# Mutating a helical minibinder against a YokE-like PH domain

The starting design is an 89-residue minibinder that lays two helices against a YokE-like PH domain-containing protein from Butyrivibrio. Structures and outcomes here all come from computer prediction, and none is measured.

Target sequence: MKKVNDADKNAMLGALLAEGEQYTATAFMNTIPSSIDFFSFFGAIGAVIGSFFPDDGFSRRHNGYVGVTNDSINFAILNMYNVTKLQNTVKINFSDITNIKVNDKKTYASVNIWVGKKKYFIQLPKKLLGAKLENQAENASAVAAALSRLTASSVA

Starting design: SEREELEREYQAWAEKVTPKLKAMYAKVNAASKKFQAAIEDDNVSDAETERLFSEYVRLNDEYEAEVAKDKKEYEAFMKRFAEIAKKEQ

Predicted starting complex, target first:
Amino acid sequence: MKKVNDADKNAMLGALLAEGEQYTATAFMNTIPSSIDFFSFFGAIGAVIGSFFPDDGFSRRHNGYVGVTNDSINFAILNMYNVTKLQNTVKINFSDITNIKVNDKKTYASVNIWVGKKKYFIQLPKKLLGAKLENQAENASAVAAALSRLTASSVA
Amino acid sequence: SEREELEREYQAWAEKVTPKLKAMYAKVNAASKKFQAAIEDDNVSDAETERLFSEYVRLNDEYEAEVAKDKKEYEAFMKRFAEIAKKEQ
């Protein structure tokens, strides 16, 4: 059975770094899609079942990895059916963020990011059964801490 | 005809699957909304928020498994329609 793991996290996020960039924090995360009534927009089953609706990793729930640099938040989005397969990547520059909300709790962290009207929502579990991820609780908190500076900046 | 028989089979299949997918998606959406509200509510315990997330994940996984199954069946219908179209050339 295929599982999320630190080797994939490091390799997939590492491929997103520009020259001279480094991650200050990385972690495993779940994407949490916004609610969309696909049946109202596309009608019958053909529009919903087929691959007609684009999925950037934030229209459906995916496992993935998140990395925070000095200037950006990078996502490696995994295939829903094979968590060792990269589906796509997303890079959000801090300068494009219009709002951000961070919650860091005992058992998980959550991050909501807005780029204009587009919402990016992730949940970072602090306990994972059966995964080959070391220090996930500390990593999730580190991601939350790194992003919380953006909330303090926007207030000031 | 062969085409008309396939069209009836497809319609019966679509009429069965559509309300099932709508009902499953509605449950996923409701669970997602409850979880997202719990994240923002300081009065909701961490244990309750975890329960809501687990319920959302369970329902979402069931929905996505059904979507994958129904997509395969849909693609099989489209292939059969294409085969009939080739015979009619």

The binder's first helix rests against target F39 and I45 at one end and target Y108 and F121 at the other. Its second helix runs back past target T107 and I32 to form salt bridges with target R60 and R61.

Each mutant is compared with the parent, the best design so far. Residues are the binder's unless marked as the target's.

## T to D at position 18, D to A at position 70

Q: T18 only grazes target I45, and D70 has no lasting contact. Is this mutant predicted to out-bind the parent?

A: No, it falls short, and the parent stays. With no reliable placement for the mutant, contacts cannot explain why.

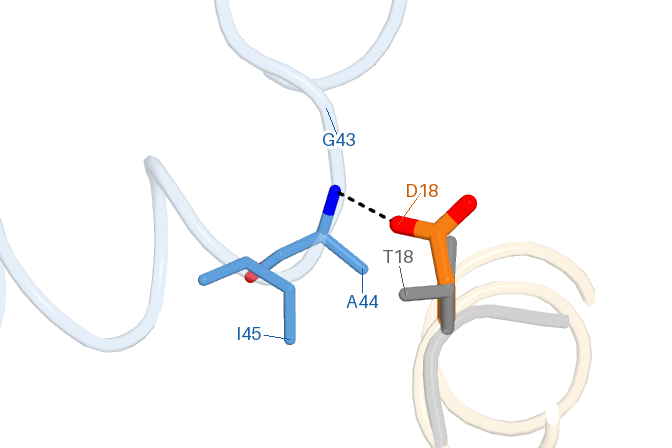
T to D at position 18 near target G43, A44 and I45, with the old side chain gray, the new one orange and target residues blue. Throughout, dashed lines are the polar contacts of just the one model drawn; a bond that most other predictions lack is treated as absent in the text.

## E to R at position 40, N to T at position 60

Q: E40 forms a salt bridge with target K101, while N60 brushes target R61. Is this pair a predicted gain in affinity?

A: No, predicted affinity falls, so both are dropped. The mutant's position is uncertain, though arginine might be repelled by the lysine that glutamate attracted.

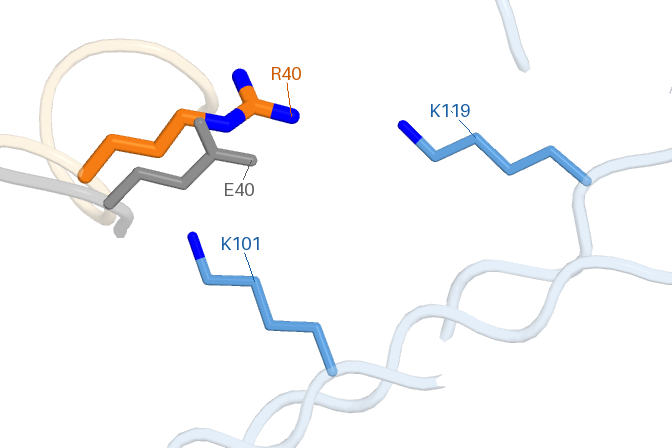
E to R at position 40, overlaid on the parent's pose, with target K101 and K119.

## E to L at position 50, V to W at 57, N to Q at 60

Q: E50 hydrogen-bonds to target T107, V57 leans on target R61, and N60 skims that arginine. Do these mutations affect predicted binding?

A: They seem to: it weakens, and the parent stands. No trustworthy complex emerges, leaving the cause open.

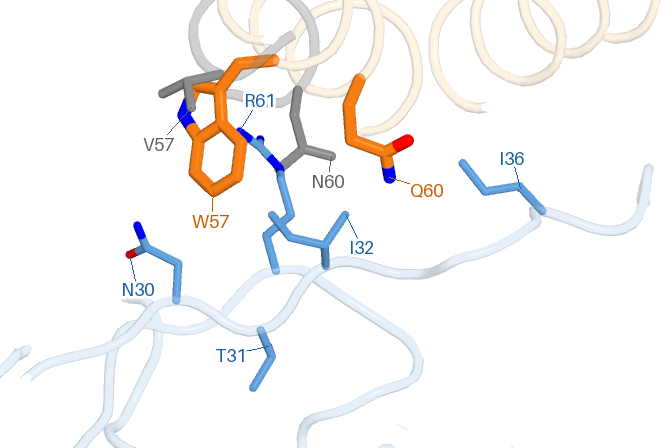
V to W at position 57 and N to Q at 60, near target I32, I36 and R61.

## T to I at position 18, V to E at position 57

Q: T18 lies at the edge of target I45, and V57 against target R61. Does this mutant hold on more tightly in the prediction?

A: Seemingly not; its grip loosens, and neither mutation is kept. The docking is too uncertain to supply a reason.

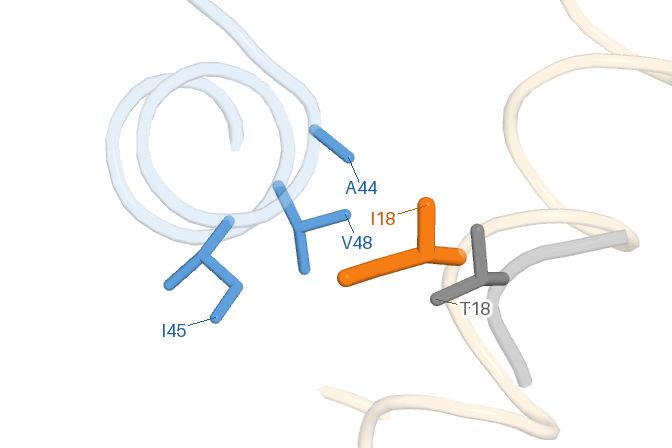
T to I at position 18, near target A44, I45 and V48.

## I to M at position 39, N to D at position 60

Q: I39 sits against target Y108 and F121, and N60 hardly reaches target R61. With these mutations, is binding predicted to drop?

A: No, it is predicted to rise sharply, making this the new parent. M39 stretches across target N103, K105, Y108, A109 and S110, while D60 forms a salt bridge with target R61. The backbones of A38 and D41 also gain hydrogen bonds to target K105. Methionine's flexible reach and the new charge pair may both contribute.

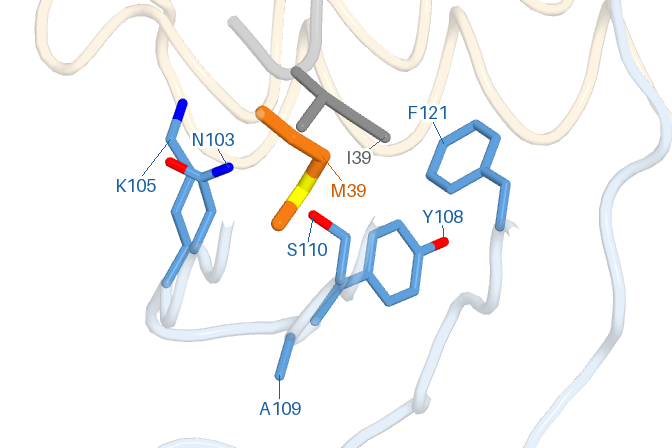
I to M at position 39, among target N103, K105, Y108, A109, S110 and F121.

## M to A at position 39, D to N at position 42

Q: M39 spans the target patch around Y108, and D42, in the binder's loop, grazes target K105. Does this pair improve predicted recognition?

A: No, recognition worsens, so the parent remains. A39 keeps target Y108 and makes a backbone hydrogen bond to target K105, while N42 just brushes target N103. Alanine is probably too short to cover the patch.

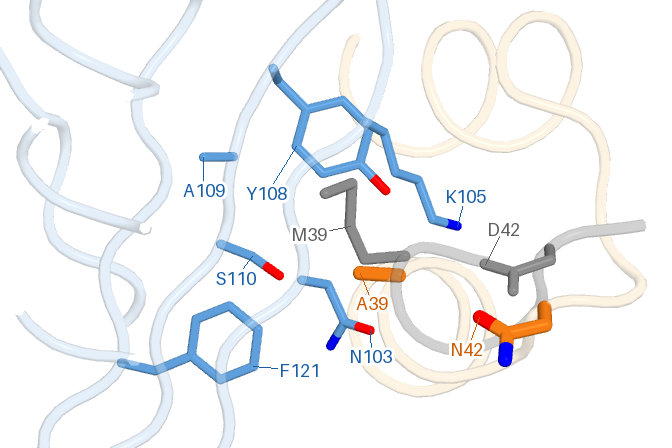
M to A at position 39 and D to N at 42, near target N103, K105 and Y108.

## P to A at position 19, Q to M at position 36

Q: P19 makes no consistent contact. In this parent, Q36 hydrogen-bonds to target K119 and lies against target F121. Can the mutant beat the parent's predicted binding?

A: Yes, it can, and both mutations carry forward. M36 trades the hydrogen bond for nonpolar contact with target I32 and keeps target F121. A19 stays off the interface, but removing proline may steady the first helix, where T18 and L21 now meet target V48.

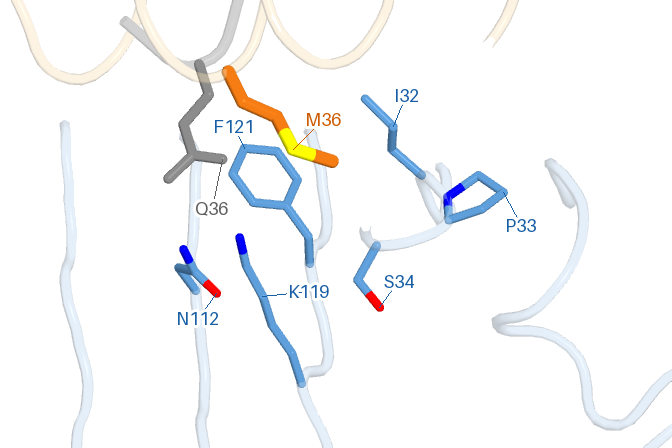
Q to M at position 36, near target I32, K119 and F121.

## F to Y at position 35, E to I at position 50

Q: F35 nestles among target I32, Y108 and Q123, and E50 rests on target T107 and Y108. Do these substitutions raise predicted affinity?

A: No, they reduce it greatly and are discarded. Y35 only skims target I32 and Q123, and both positions lose target Y108. The added hydroxyl may fit poorly in this snug spot, though I50 could share the blame.

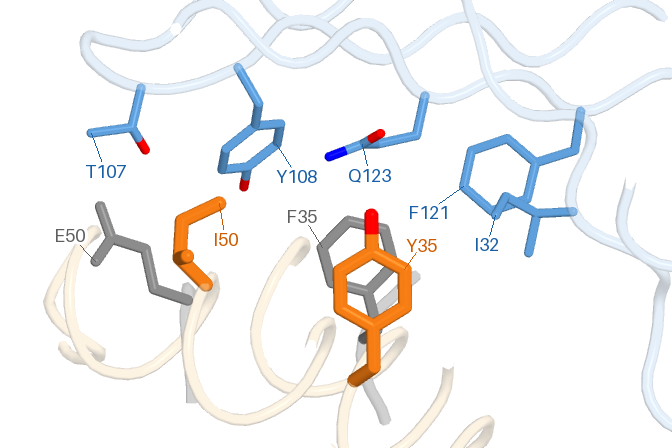
F to Y at position 35 and E to I at 50, with target I32, T107, Y108 and Q123.

## K to N at position 22, E to L at 64, K to R at 71

Q: K22 touches target F39. E64 pairs with target R60 and contacts target M80, while K71 lies along target F52, hydrogen-bonding to its backbone. Does modelled binding change?

A: It seems to: binding weakens markedly, and the parent stays. N22 and L64 keep the packing contacts, R71 moves its hydrogen bond to the backbone of target S51, and the binder settles differently. Leucine cannot form the salt bridge, a plausible part of the loss.

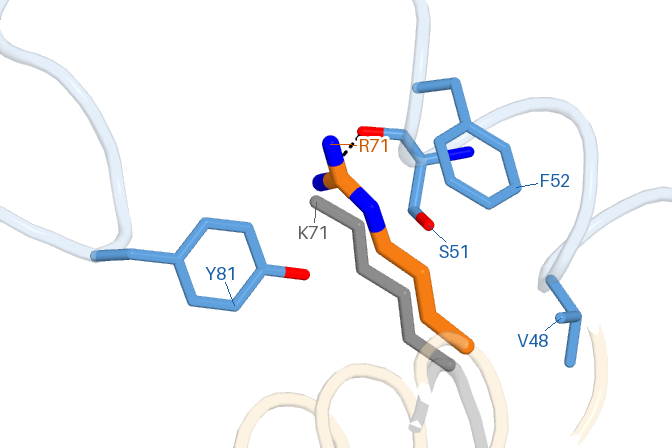
K to R at position 71, near target V48, S51, F52 and Y81.

## M to K at position 36, M to I at position 39

Q: M36 contacts target I32 and F121, and M39 covers target K105, Y108, A109 and S110. Is this mutant expected to hold on more tightly?

A: Seemingly not; its grip loosens, so both methionines stay. K36 keeps its neighbors and adds a hydrogen bond to the backbone of target P33. I39 gains target N103 and F121 but gives up target K105 and A109, and A38 loses its bond to that lysine. Branched isoleucine may seat this helix end less well.

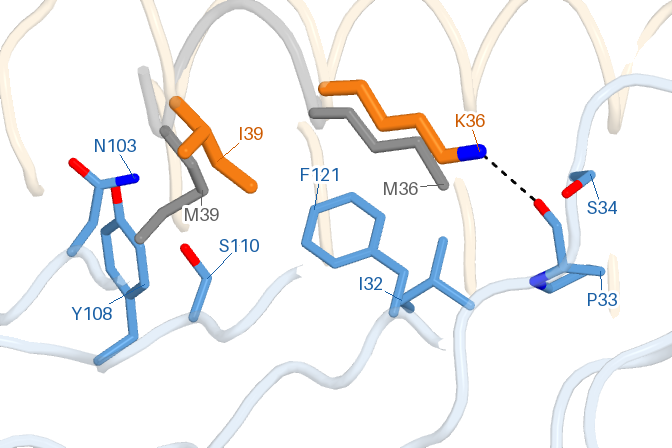
M to K at position 36 and M to I at 39, near target I32, P33, Y108 and F121.

## E to A at position 15, F to W at 53, E to K at 62

Q: F53 sits against target I32, Y108 and Q123, while neither glutamate keeps a target contact. Would predicted binding drop with these mutations?

A: No, it is predicted to rise, and this becomes the parent. W53 keeps those partners and adds target N30, so its larger ring probably fills the site better. A15 and K62 stay off the interface, although an indirect effect is possible.

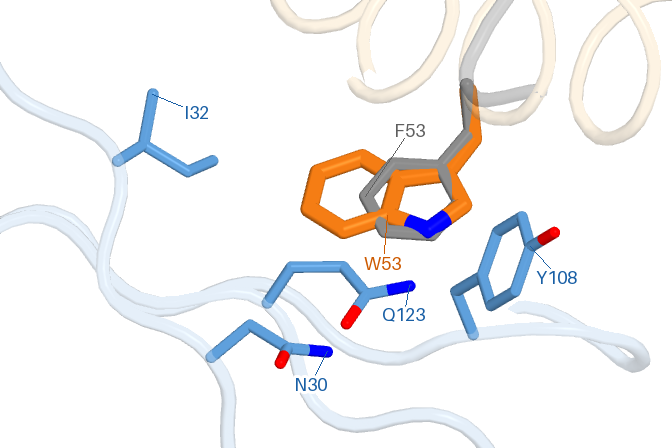
F to W at position 53, with target N30, I32, Y108 and Q123.

## M to I at position 39, W to F at position 53

Q: M39 and W53 both touch target Y108, with M39 extending to target K105 and W53 to target N30. Does restoring the starting residues improve predicted recognition?

A: No, recognition worsens greatly, and the parent is retained. Target K105 loses its contact with position 39 and its hydrogen bonds to A38 and D41, while F53 misses target Y108. Both larger side chains may help anchor this region.

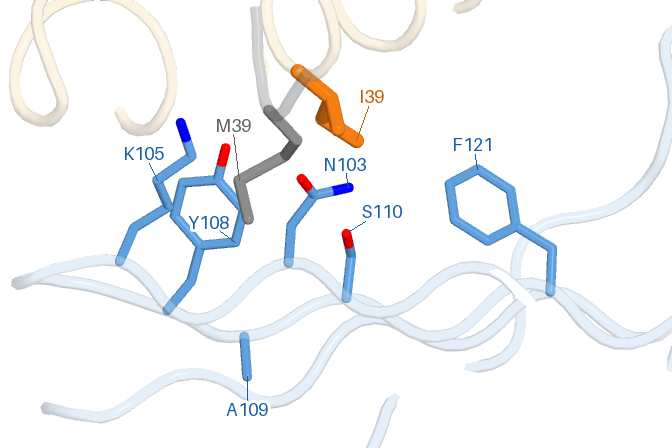
M to I at position 39, near target N103, K105, Y108 and F121.

## F to N at position 35, D to E at 46, Y to P at 74

Q: F35 touches target I32, Y108 and Q123, D46 meets target T107, and Y74 covers target V48, I49 and F52. Can this mutant out-bind the parent in the prediction?

A: No, it falls far short and is set aside. The binder moves, N35 disengages, and P74 retains only target F52. E46 gains hydrogen bonds to target K106 and T107, but these apparently cannot offset losing two aromatic rings and putting proline in a helix.

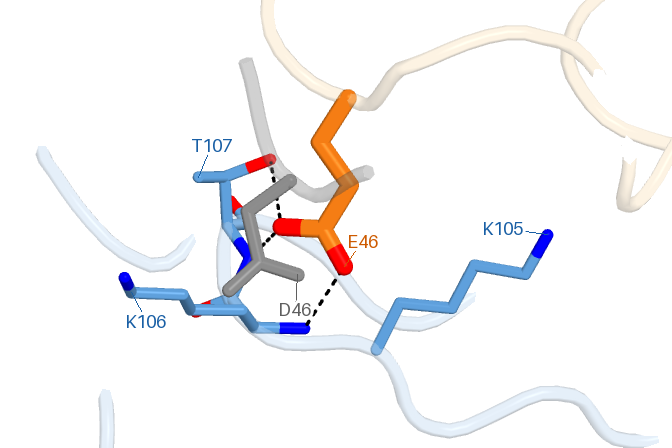
D to E at position 46, beside target K105, K106 and T107.

## A to V at position 38, M to F at 39, E to D at 64

Q: A38's backbone hydrogen-bonds to target K105, M39 fills the neighboring patch, and E64 pairs with target R60. Is this combination a predicted affinity gain?

A: No, predicted affinity falls steeply, so none is kept. D64 preserves the salt bridge and F39 makes backbone bonds to target N103 and K105, but V38 and D41 lack the parent's bonds to that lysine. Added bulk probably disturbs the fit at the helix end.

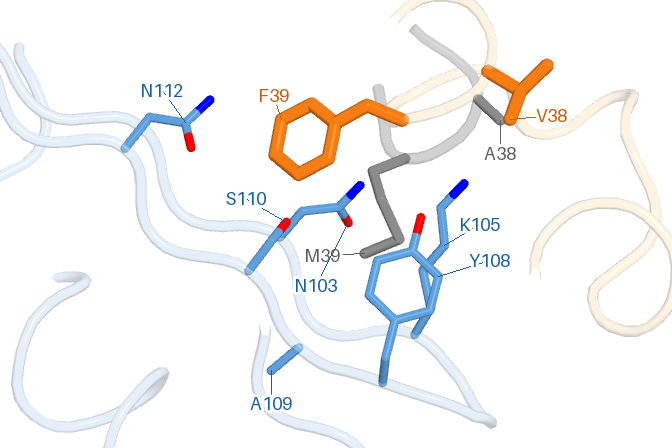
A to V at position 38 and M to F at 39, near target N103, K105, Y108 and N112.

## W to F at position 53, D to T at position 60

Q: W53 contacts target N30, I32, Y108 and Q123, and D60 forms a salt bridge with target R61. Do these mutations alter computed binding?

A: They seem to: it weakens greatly, and the parent stands. The mutant cannot be placed reliably, so blaming the smaller ring or the missing charge is only inference.

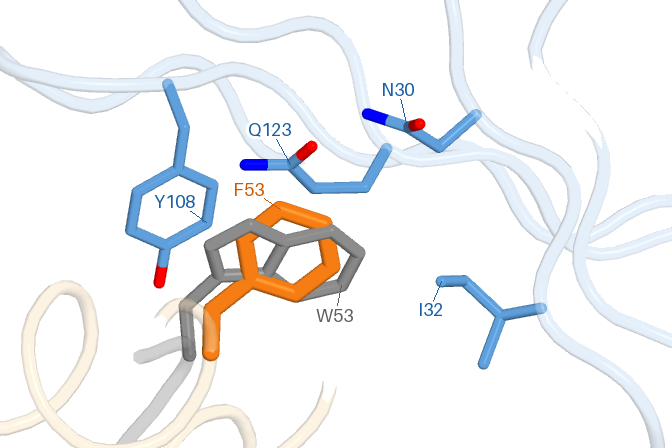
W to F at position 53, near target N30, I32, Y108 and Q123.

## F to R at position 35, E to S at position 50

Q: F35 and E50 both contact target Y108, with F35 also against target I32 and Q123, and E50 against target T107. Is the mutant's predicted hold tighter?

A: Seemingly not; it loosens a great deal, and the parent stays. R35 hydrogen-bonds to target Q123 and S50 to target T107, but both leave target Y108. The polar bonds seem a poor trade for that packing.

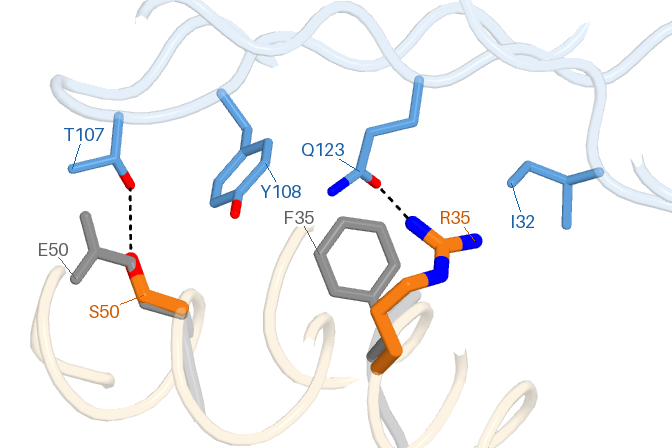
F to R at position 35 and E to S at 50, with target I32, T107, Y108 and Q123.

## The final design

The best design carries A15, A19, M36, M39, W53, D60 and K62. It is predicted to bind far better than the start, with a confidently modelled interface.

Final sequence: SEREELEREYQAWAAKVTAKLKAMYAKVNAASKKFMAAMEDDNVSDAETERLWSEYVRLDDKYEAEVAKDKKEYEAFMKRFAEIAKKEQ

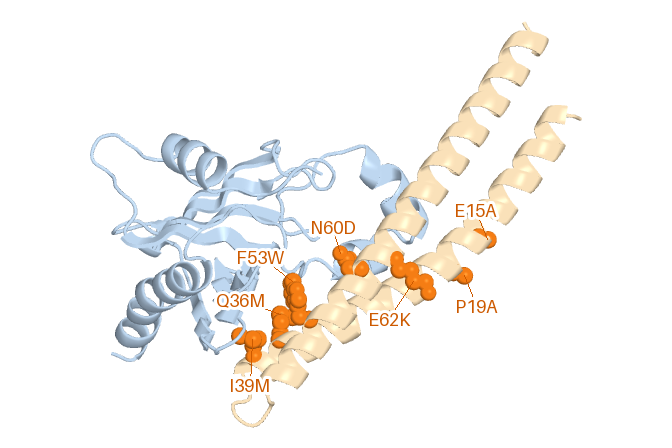
The final complex, with the target pale blue, the binder pale orange and side chains that differ from the start as orange spheres.

## What this target wants

The predictions favor nonpolar packing around target I32 and Y108: phenylalanine at binder position 35, flexible methionines at 36 and 39, and tryptophan at 53. They also favor a small residue at 38, where the binder's backbone meets target K105.

Around that core, they favor acidic side chains: E40 for target K101, D60 and D61 for target R61, and E64 for target R60. L21, Y25 and Y63 cover target F39, while Y74 covers target V48, I49 and F52.

Designs fare worse with more polar residues at 35, shorter or bulkier replacements for M39, lost salt bridges or proline at 74. Extra hydrogen bonds do not make up for lost packing in these mutants. Because the mutations come in groups, each single-position preference remains an inference.